The target was a HicB family antitoxin from a Pseudomonadaceae toxin-antitoxin system.

Target sequence: MSRRALASVASDQEVAVPYQVSLSPEVAEAVRTSIDHSKQSWPEWVDLAISRLMRESKEERENLLADPKPGSRSGKQTLSFRIYPSTLQQIRQLAKENRSNMHTVLSHAFFMHALSTDLSA

Starting nanobody, numbered sequentially along the chain: QVQLVESGGGLVQAGGSLRLSCAASGRISGIFFRGWFRQAQGKEREFVATILWSSGGTYYTNSVKGRFTISRDDATNTVYLQMNSLKPEDTAIYYCAARVSVPSPGGTSSEVKRYWGQGTQVTVSS

Backbone model:
């Protein structure tokens, strides 16, 4: 049973933990708007963002995550949220598998998910 | 009120190039990002390319990466999409979009709003 399916069943749910990431102001604004409109909790929103990235093929994920982002210090706004430990582990795995890093995985996944939910409106 | 106007669409053979333009007008107090989206007949609108205004970072959907380039000209308040090596699957209506701050009524604050252009048709023949 997936973690998303667990949200629909009264079973044991992971206890979300604090996490933070520094994002450019543009990305942070898009993310905040998306979660506000979605009515989802932070752990659910983040899990969906990673799941969207996981739907790309392995080769496509590698290409996306290798794409240069504004430097590692381009983030100007800290976004604090809660995240499921299993989601956090998926992010670590994605970073390792794609010769990338946590910041790049989060920035790409967050922005792409925020864009897609914004467009559905 | 902000208006976005696209131009540069048309019919082109596979392998060809087009350059789309999106001019913005109106009162804007800040820009978060501007970009391009497209919608093929019978499909959902999809993200194509965006440029973050403050950082200058760019993002592309996988199918266009390496072929399309987004750029900006601040003097003319215009964003471009250079489309090279076009394929029939690039056929769509292309929309420019902007996420910007505009002055709220009364002028004491600003609001973040999303604007769309009317769209420009791009058709790539095989």
């Amino acid at each position: 049973m997936s973690r998303r399916a667990l949200a629909s069943v009264a079973s044991d749910q992971e206890v979300a933990v604090p996490y933070q990431v520094s994002l450019s102001p543009e990305v942070a604004e898009a993310v905040r708007t998306s979660i506000d409109h979605s009515k989802q909790s932070w752990p659910e929103w983040v899990d969906l963002a990673i799941s969207r990235l996981m739907r790309e093929s392995k080769e496509e994920r590698e290409n996306l995550l290798a794409d240069p982002k504004p430097g590692s210090r381009s983030g100007k706004q800290t976004l604090s949220f809660r995240i499921y430990p299993s989601t956090l582990q998926q992010i670590r795995q994605l970073a390792k598998e794609n010769r990338s890093n946590m910041h790049t995985v989060l920035s790409h996944a967050f922005f792409m998910h925020a864009l897609s939910t914004d467009l559905s409106a | 009120q902000v208006q976005l106007v696209e131009s540069g669409g048309g019919l082109v053979q596979a392998g060809g190039s087009l350059r789309l333009s999106c001019a913005a007008s109106g009162r804007i107090s800040g820009i978060f990002f501007r970009g391009w989206f497209r919608q093929a007949q019978g499909k959902e609108r999809e993200f194509v390319a965006t440029i973050l205004w403050s950082s200058g970072g760019t993002y592309y959907t996988n199918s266009v990466k390496g072929r399309f380039t987004i750029s900006r000209d601040d003097a003319t308040n215009t964003v471009y999409l250079q489309m090279n090596s076009l394929k029939p699957e690039d056929t769509a209506i292309y929309y420019c979009a902007a996420r910007v701050s505009v002055p709220s009524p009364g002028g004491t604050s600003s609001e973040v709003k999303r604007y769309w252009g009317q769209g420009t048709q791009v058709t790539v023949s095989s």

All structures and outcomes here were computed predictions, not measurements of binding.

## Mutant 1

With valine in place of Phe33, phenylalanine in place of Ser55 and aspartate in place of Tyr59, the binder ranked far lower than the start. No reliable pose emerged. Binder Phe33 had rested on target Phe111 and Leu115, and binder Tyr59 on target His108 and Phe111, so losing both rings probably uncovered this largely hydrophobic patch.

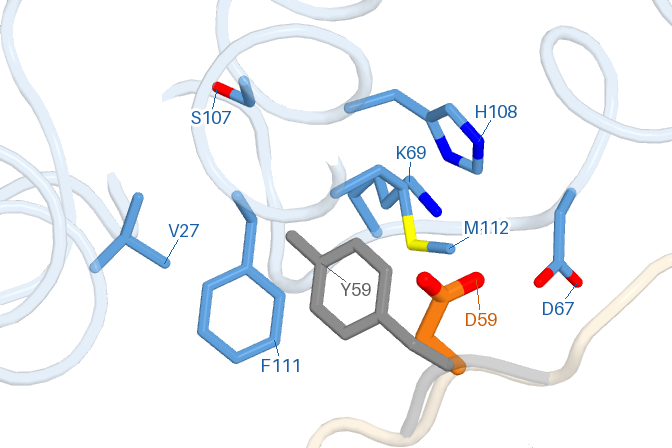
Aspartate in place of Tyr59, overlaid on the earlier pose near target His108 and Phe111, with the old side chain gray, the new orange and target residues blue. Throughout, dashed lines are the polar contacts of just the one model drawn; the text counts only contacts that most of the models share.

## Mutant 2

Tyrosine in place of Leu52 and lysine in place of Arg114 were predicted to be strongly deleterious. The binder could not be placed with confidence. The leucine had met target Glu26 and Phe111, where a hydroxyl might fit poorly, while the arginine had formed a salt bridge with target Asp118.

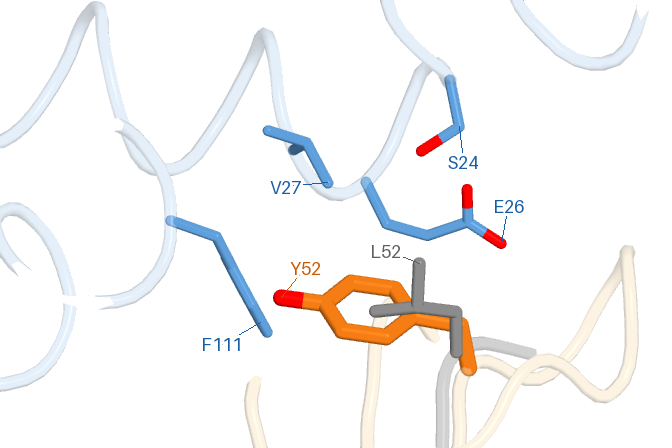
Tyrosine in place of Leu52, overlaid near target Glu26 and Phe111.

## Mutant 3

Lysine in place of Leu52, leucine in place of Val112 and glutamine in place of Arg114 ranked far lower. Without a dependable pose, the cause was uncertain, but a charge beside target Phe111 may have been costly.

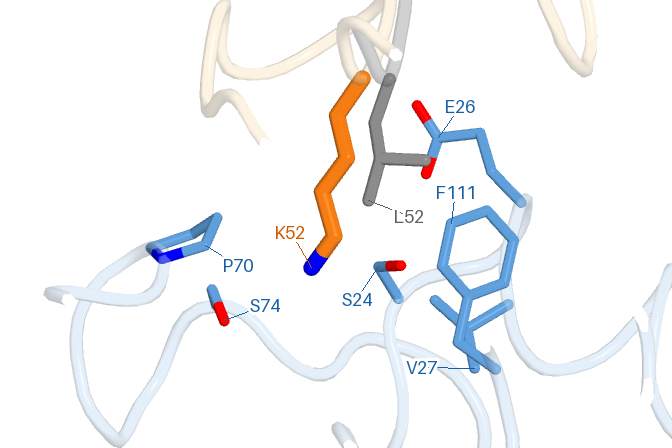
Lysine in place of Leu52, overlaid near target Glu26 and Phe111.

## Mutant 4

Glycine in place of Ser55 was predicted to be neutral, so the start remained the working design. This CDR2 serine had only grazed target Glu26 and Pro70, and glycine made no lasting contact, suggesting there was little to lose.

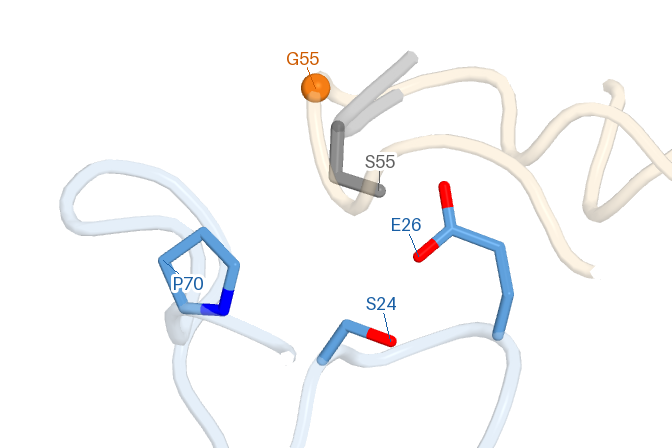
Glycine in place of Ser55, near target Glu26 and Pro70.

## Mutant 5

Tryptophan in place of Phe32 and phenylalanine in place of Arg99 ranked far higher, giving a new working design. In a shifted pose, the larger CDR1 ring kept contact with target Glu26 and Glu29 and also reached Ala30, Phe111, Leu115 and Asp118. In CDR3, position 99 traded salt bridges with target Glu29 and Asp118 for packing against Leu115 and Leu119. Greater hydrophobic burial plausibly helped, though neither mutation was tested alone.

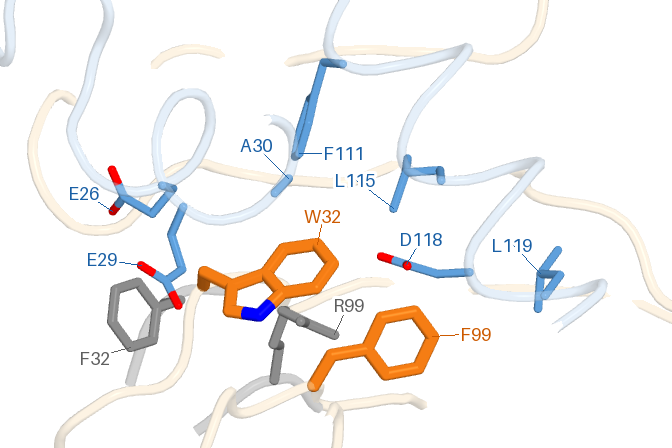
Tryptophan in place of Phe32 and phenylalanine in place of Arg99, near target Glu29, Phe111, Leu115 and Leu119.

## Mutant 6

Leucine in place of Phe33 and proline in place of Thr58 were predicted to weaken binding sharply. The pose moved, and the leucine only brushed target Leu115, against which the ring had packed. Proline made no stable contact and may have distorted the CDR2 backbone.

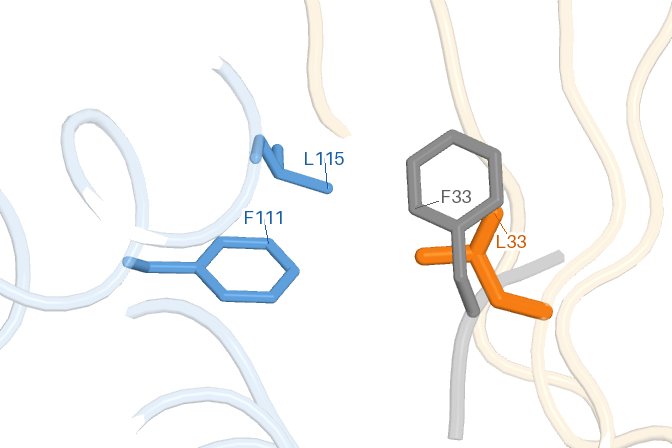
Leucine in place of Phe33, near target Phe111 and Leu115.

## Mutant 7

Isoleucine in place of Glu111 ranked far lower. The mutant had no reliable pose, yet this CDR3 glutamate had made no persistent target contact, so the contacts did not explain the drop.

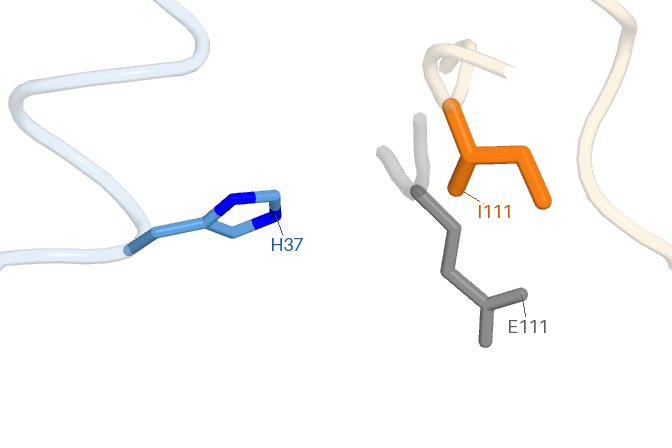
Isoleucine in place of Glu111, overlaid near target His37.

## Mutant 8

Methionine in place of Leu52, tryptophan in place of Tyr59 and glycine in place of Arg114 were predicted to be highly deleterious. No convincing complex was modelled. Two binder side chains touching target Phe111 changed while the arginine that had hydrogen-bonded to the backbone of target Asp118 disappeared, and any of these could have contributed.

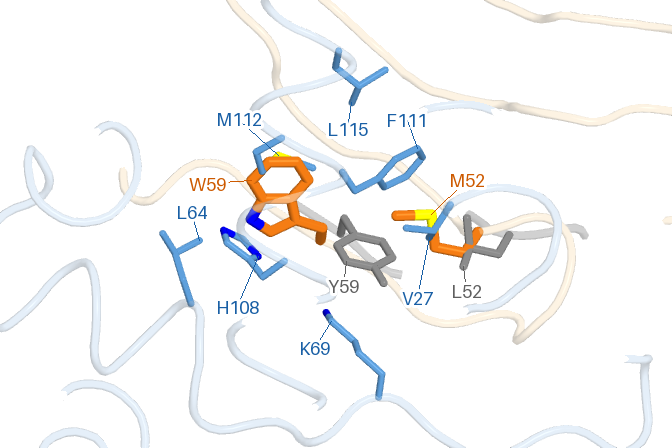
Tryptophan in place of Tyr59 and methionine in place of Leu52, overlaid near target His108 and Phe111.

## Mutant 9

Arginine in place of Glu111 ranked far below the working design. Unlike the glutamate, it reached the target, forming a salt bridge with Asp36 but also pressing against Thr33 and positively charged Arg32. Repulsion in this pose, along with lost CDR2 contacts to target Pro25 and Glu26, may have outweighed the new bridge.

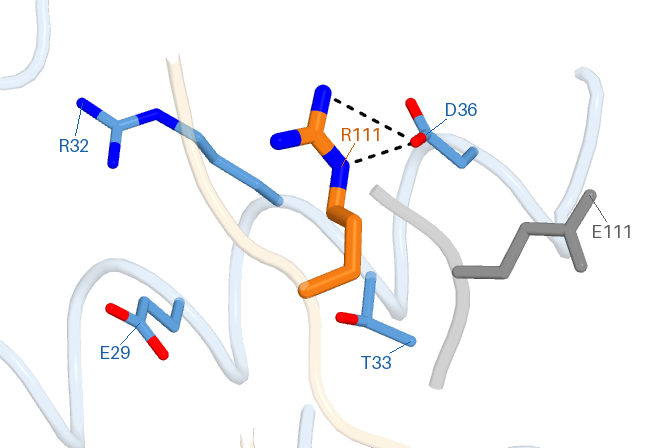
Arginine in place of Glu111 near target Arg32 and Asp36, with the old binder overlaid on the new pose.

## Mutant 10

Phenylalanine in place of Leu52, arginine in place of Glu111 and phenylalanine in place of Arg114 were predicted to be beneficial, and all three were kept. As the pose shifted, binder Phe52 retained the contacts with target Glu26 and Phe111 and added loop residues Pro70 and Gly71. Position 114 left target Asp118 for Thr33, Leu115 and Leu119. Binder Arg111, unfavorable alone, now had no consistent target contact, so the new pose may have spared it the repulsion while the rings added packing.

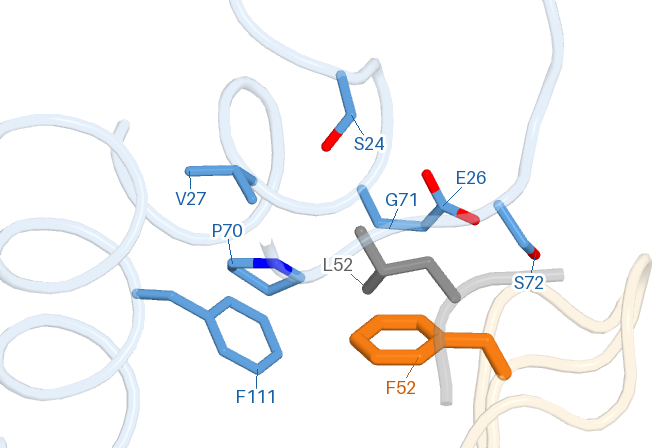
Phenylalanine in place of Leu52, near target Glu26, Pro70, Gly71 and Phe111.

## Mutant 11

Leucine in place of Phe52 and alanine in place of Val112 ranked lower. Leucine picked up target Val27 but lost Pro70 and Gly71, and alanine scarcely reached target Glu29, which the valine had leaned on. Either smaller side chain could have loosened the fit.

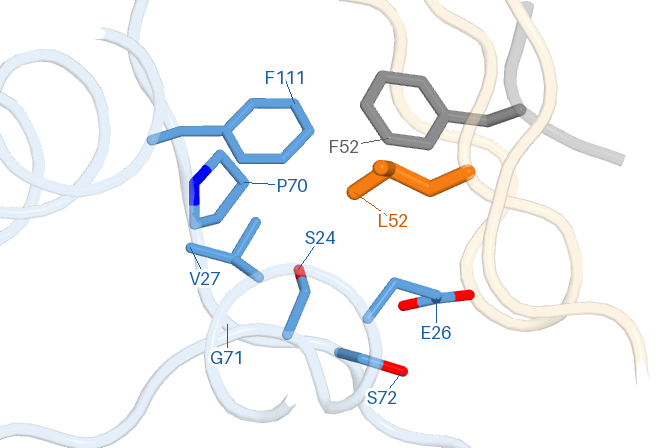
Leucine in place of Phe52, near target Val27, Pro70 and Gly71.

## Mutant 12

Tryptophan in place of Tyr59 and histidine in place of Phe99 were predicted to weaken binding greatly. Tryptophan exchanged the tyrosine's hydrogen bond with target His108 for one to the backbone of target Pro68. Histidine preserved the packing against target Glu29 and Ala30, where the phenylalanine had by then settled, and hydrogen-bonded to target Thr33. These modest changes did not account for so large a fall.

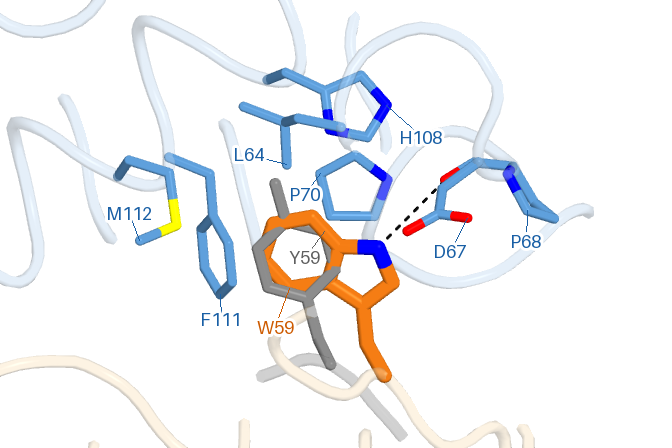
Tryptophan in place of Tyr59, near target Pro68, His108 and Phe111.

## Mutant 13

Aspartate in place of Ser55 ranked higher and entered the working design. Whereas serine had merely skimmed target Ser72, aspartate packed against it and hydrogen-bonded to the backbone of target Arg73. Carboxylates readily accept hydrogen bonds from backbone amides, which probably anchored CDR2 to this loop. Binder Ser54 and Asn62 also gained hydrogen bonds to target Glu26 and Glu60, respectively.

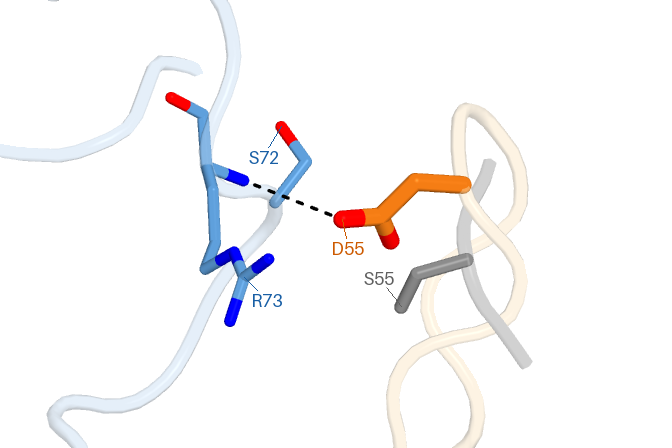
Aspartate in place of Ser55, near target Ser72 and Arg73.

## Mutant 14

Tyrosine in place of Trp32, asparagine in place of Phe33 and tryptophan in place of Phe99 ranked much lower. In an altered pose, position 32 lost its hold on target Pro25, Glu26 and Glu29. Position 33 left target Ala30, Phe111 and Leu115 for Glu26, while position 99 moved from target Glu29, Ala30 and Thr33 to Leu115. A small polar amide was probably a poor substitute for a ring on that hydrophobic surface.

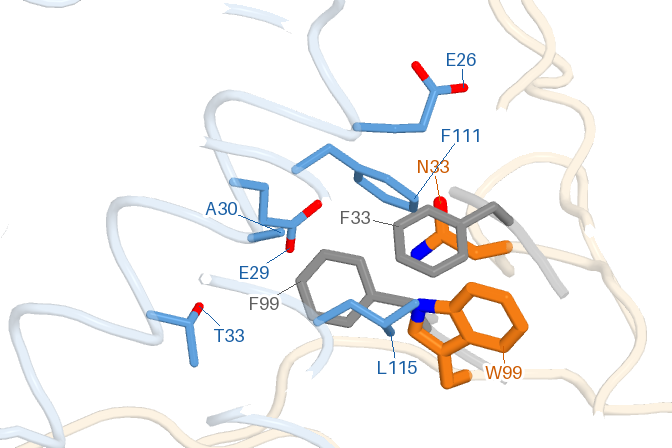
Asparagine in place of Phe33 and tryptophan in place of Phe99, near target Glu26, Phe111 and Leu115.

## Mutant 15

Aspartate in place of Trp32 and methionine in place of Phe52 were predicted to be severely deleterious. No trustworthy pose resulted. Two packing rings were gone, and the new carboxylate may have been repelled by target Glu26 and Glu29.

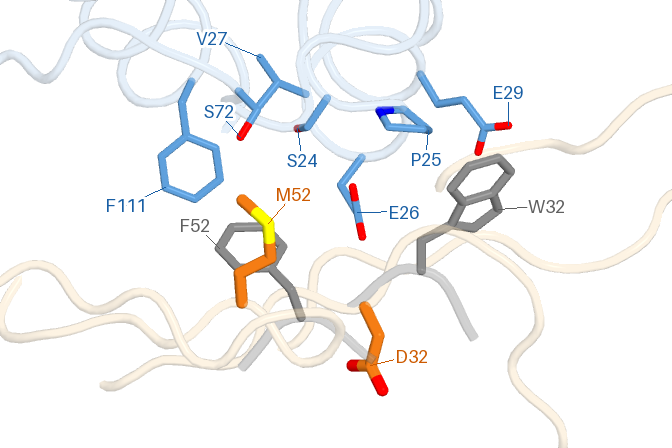
Aspartate in place of Trp32 and methionine in place of Phe52, overlaid near target Glu26, Glu29 and Phe111.

## Mutant 16

Histidine in place of Phe114 ranked lower. Packing against target Leu119 and Ser120 gave way to a hydrogen bond with Asp118, and in the shifted pose binder Phe33 lost target Ala30 and Phe111. The polar contact apparently did not repay the lost packing.

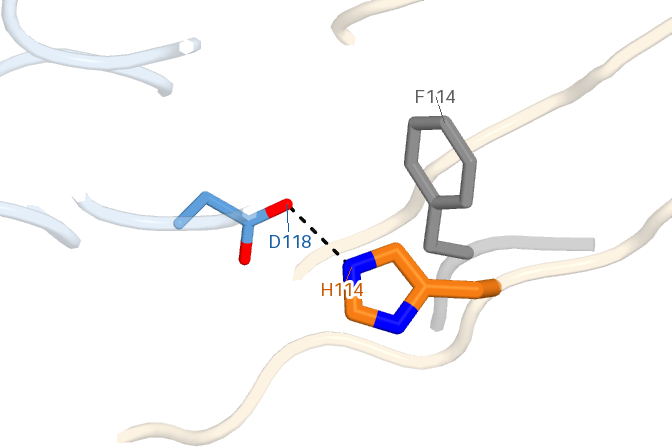
Histidine in place of Phe114 near target Asp118, with the old binder overlaid on the new pose.

## What the predictions favored

The best design was mutant 13, which ranked far above the start and had a confidently predicted interface. Its mutations gave it Trp32, Phe52, Asp55, Phe99, Arg111 and Phe114.

Final sequence: QVQLVESGGGLVQAGGSLRLSCAASGRISGIWFRGWFRQAQGKEREFVATIFWSDGGTYYTNSVKGRFTISRDDATNTVYLQMNSLKPEDTAIYYCAAFVSVPSPGGTSSRVKFYWGQGTQVTVSS

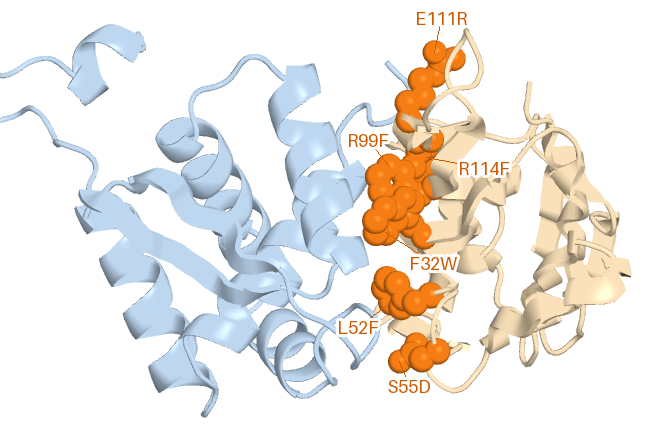
The whole final complex, with the target pale blue, the binder pale orange and side chains that differ from the start as orange spheres.

The predictions favored an aromatic face against the target's helices. Binder Trp32 and Phe99 covered the stretch from target Pro25 to Thr33, while binder Phe33, Phe52 and Tyr59 gathered around target Phe111. Framework Phe37 and Phe47 met target Leu115, and binder Phe114 reached target Leu119. Most of these rings changed only in combination, or not at all, so their individual worth remained an inference. Beside the target's Ser72 and Arg73, short hydrogen-bonding side chains suited binder positions 54 and 55, with Asp55 the only gain isolated by a single mutation.

The predictions argued against giving up the rings at binder positions 33 and 52, placing negative charge at 32, replacing Tyr59 or exchanging Phe114 for a polar ring. They also called for care at binder position 111, where both single mutations ranked far lower even though the original residue had no lasting contact with the target.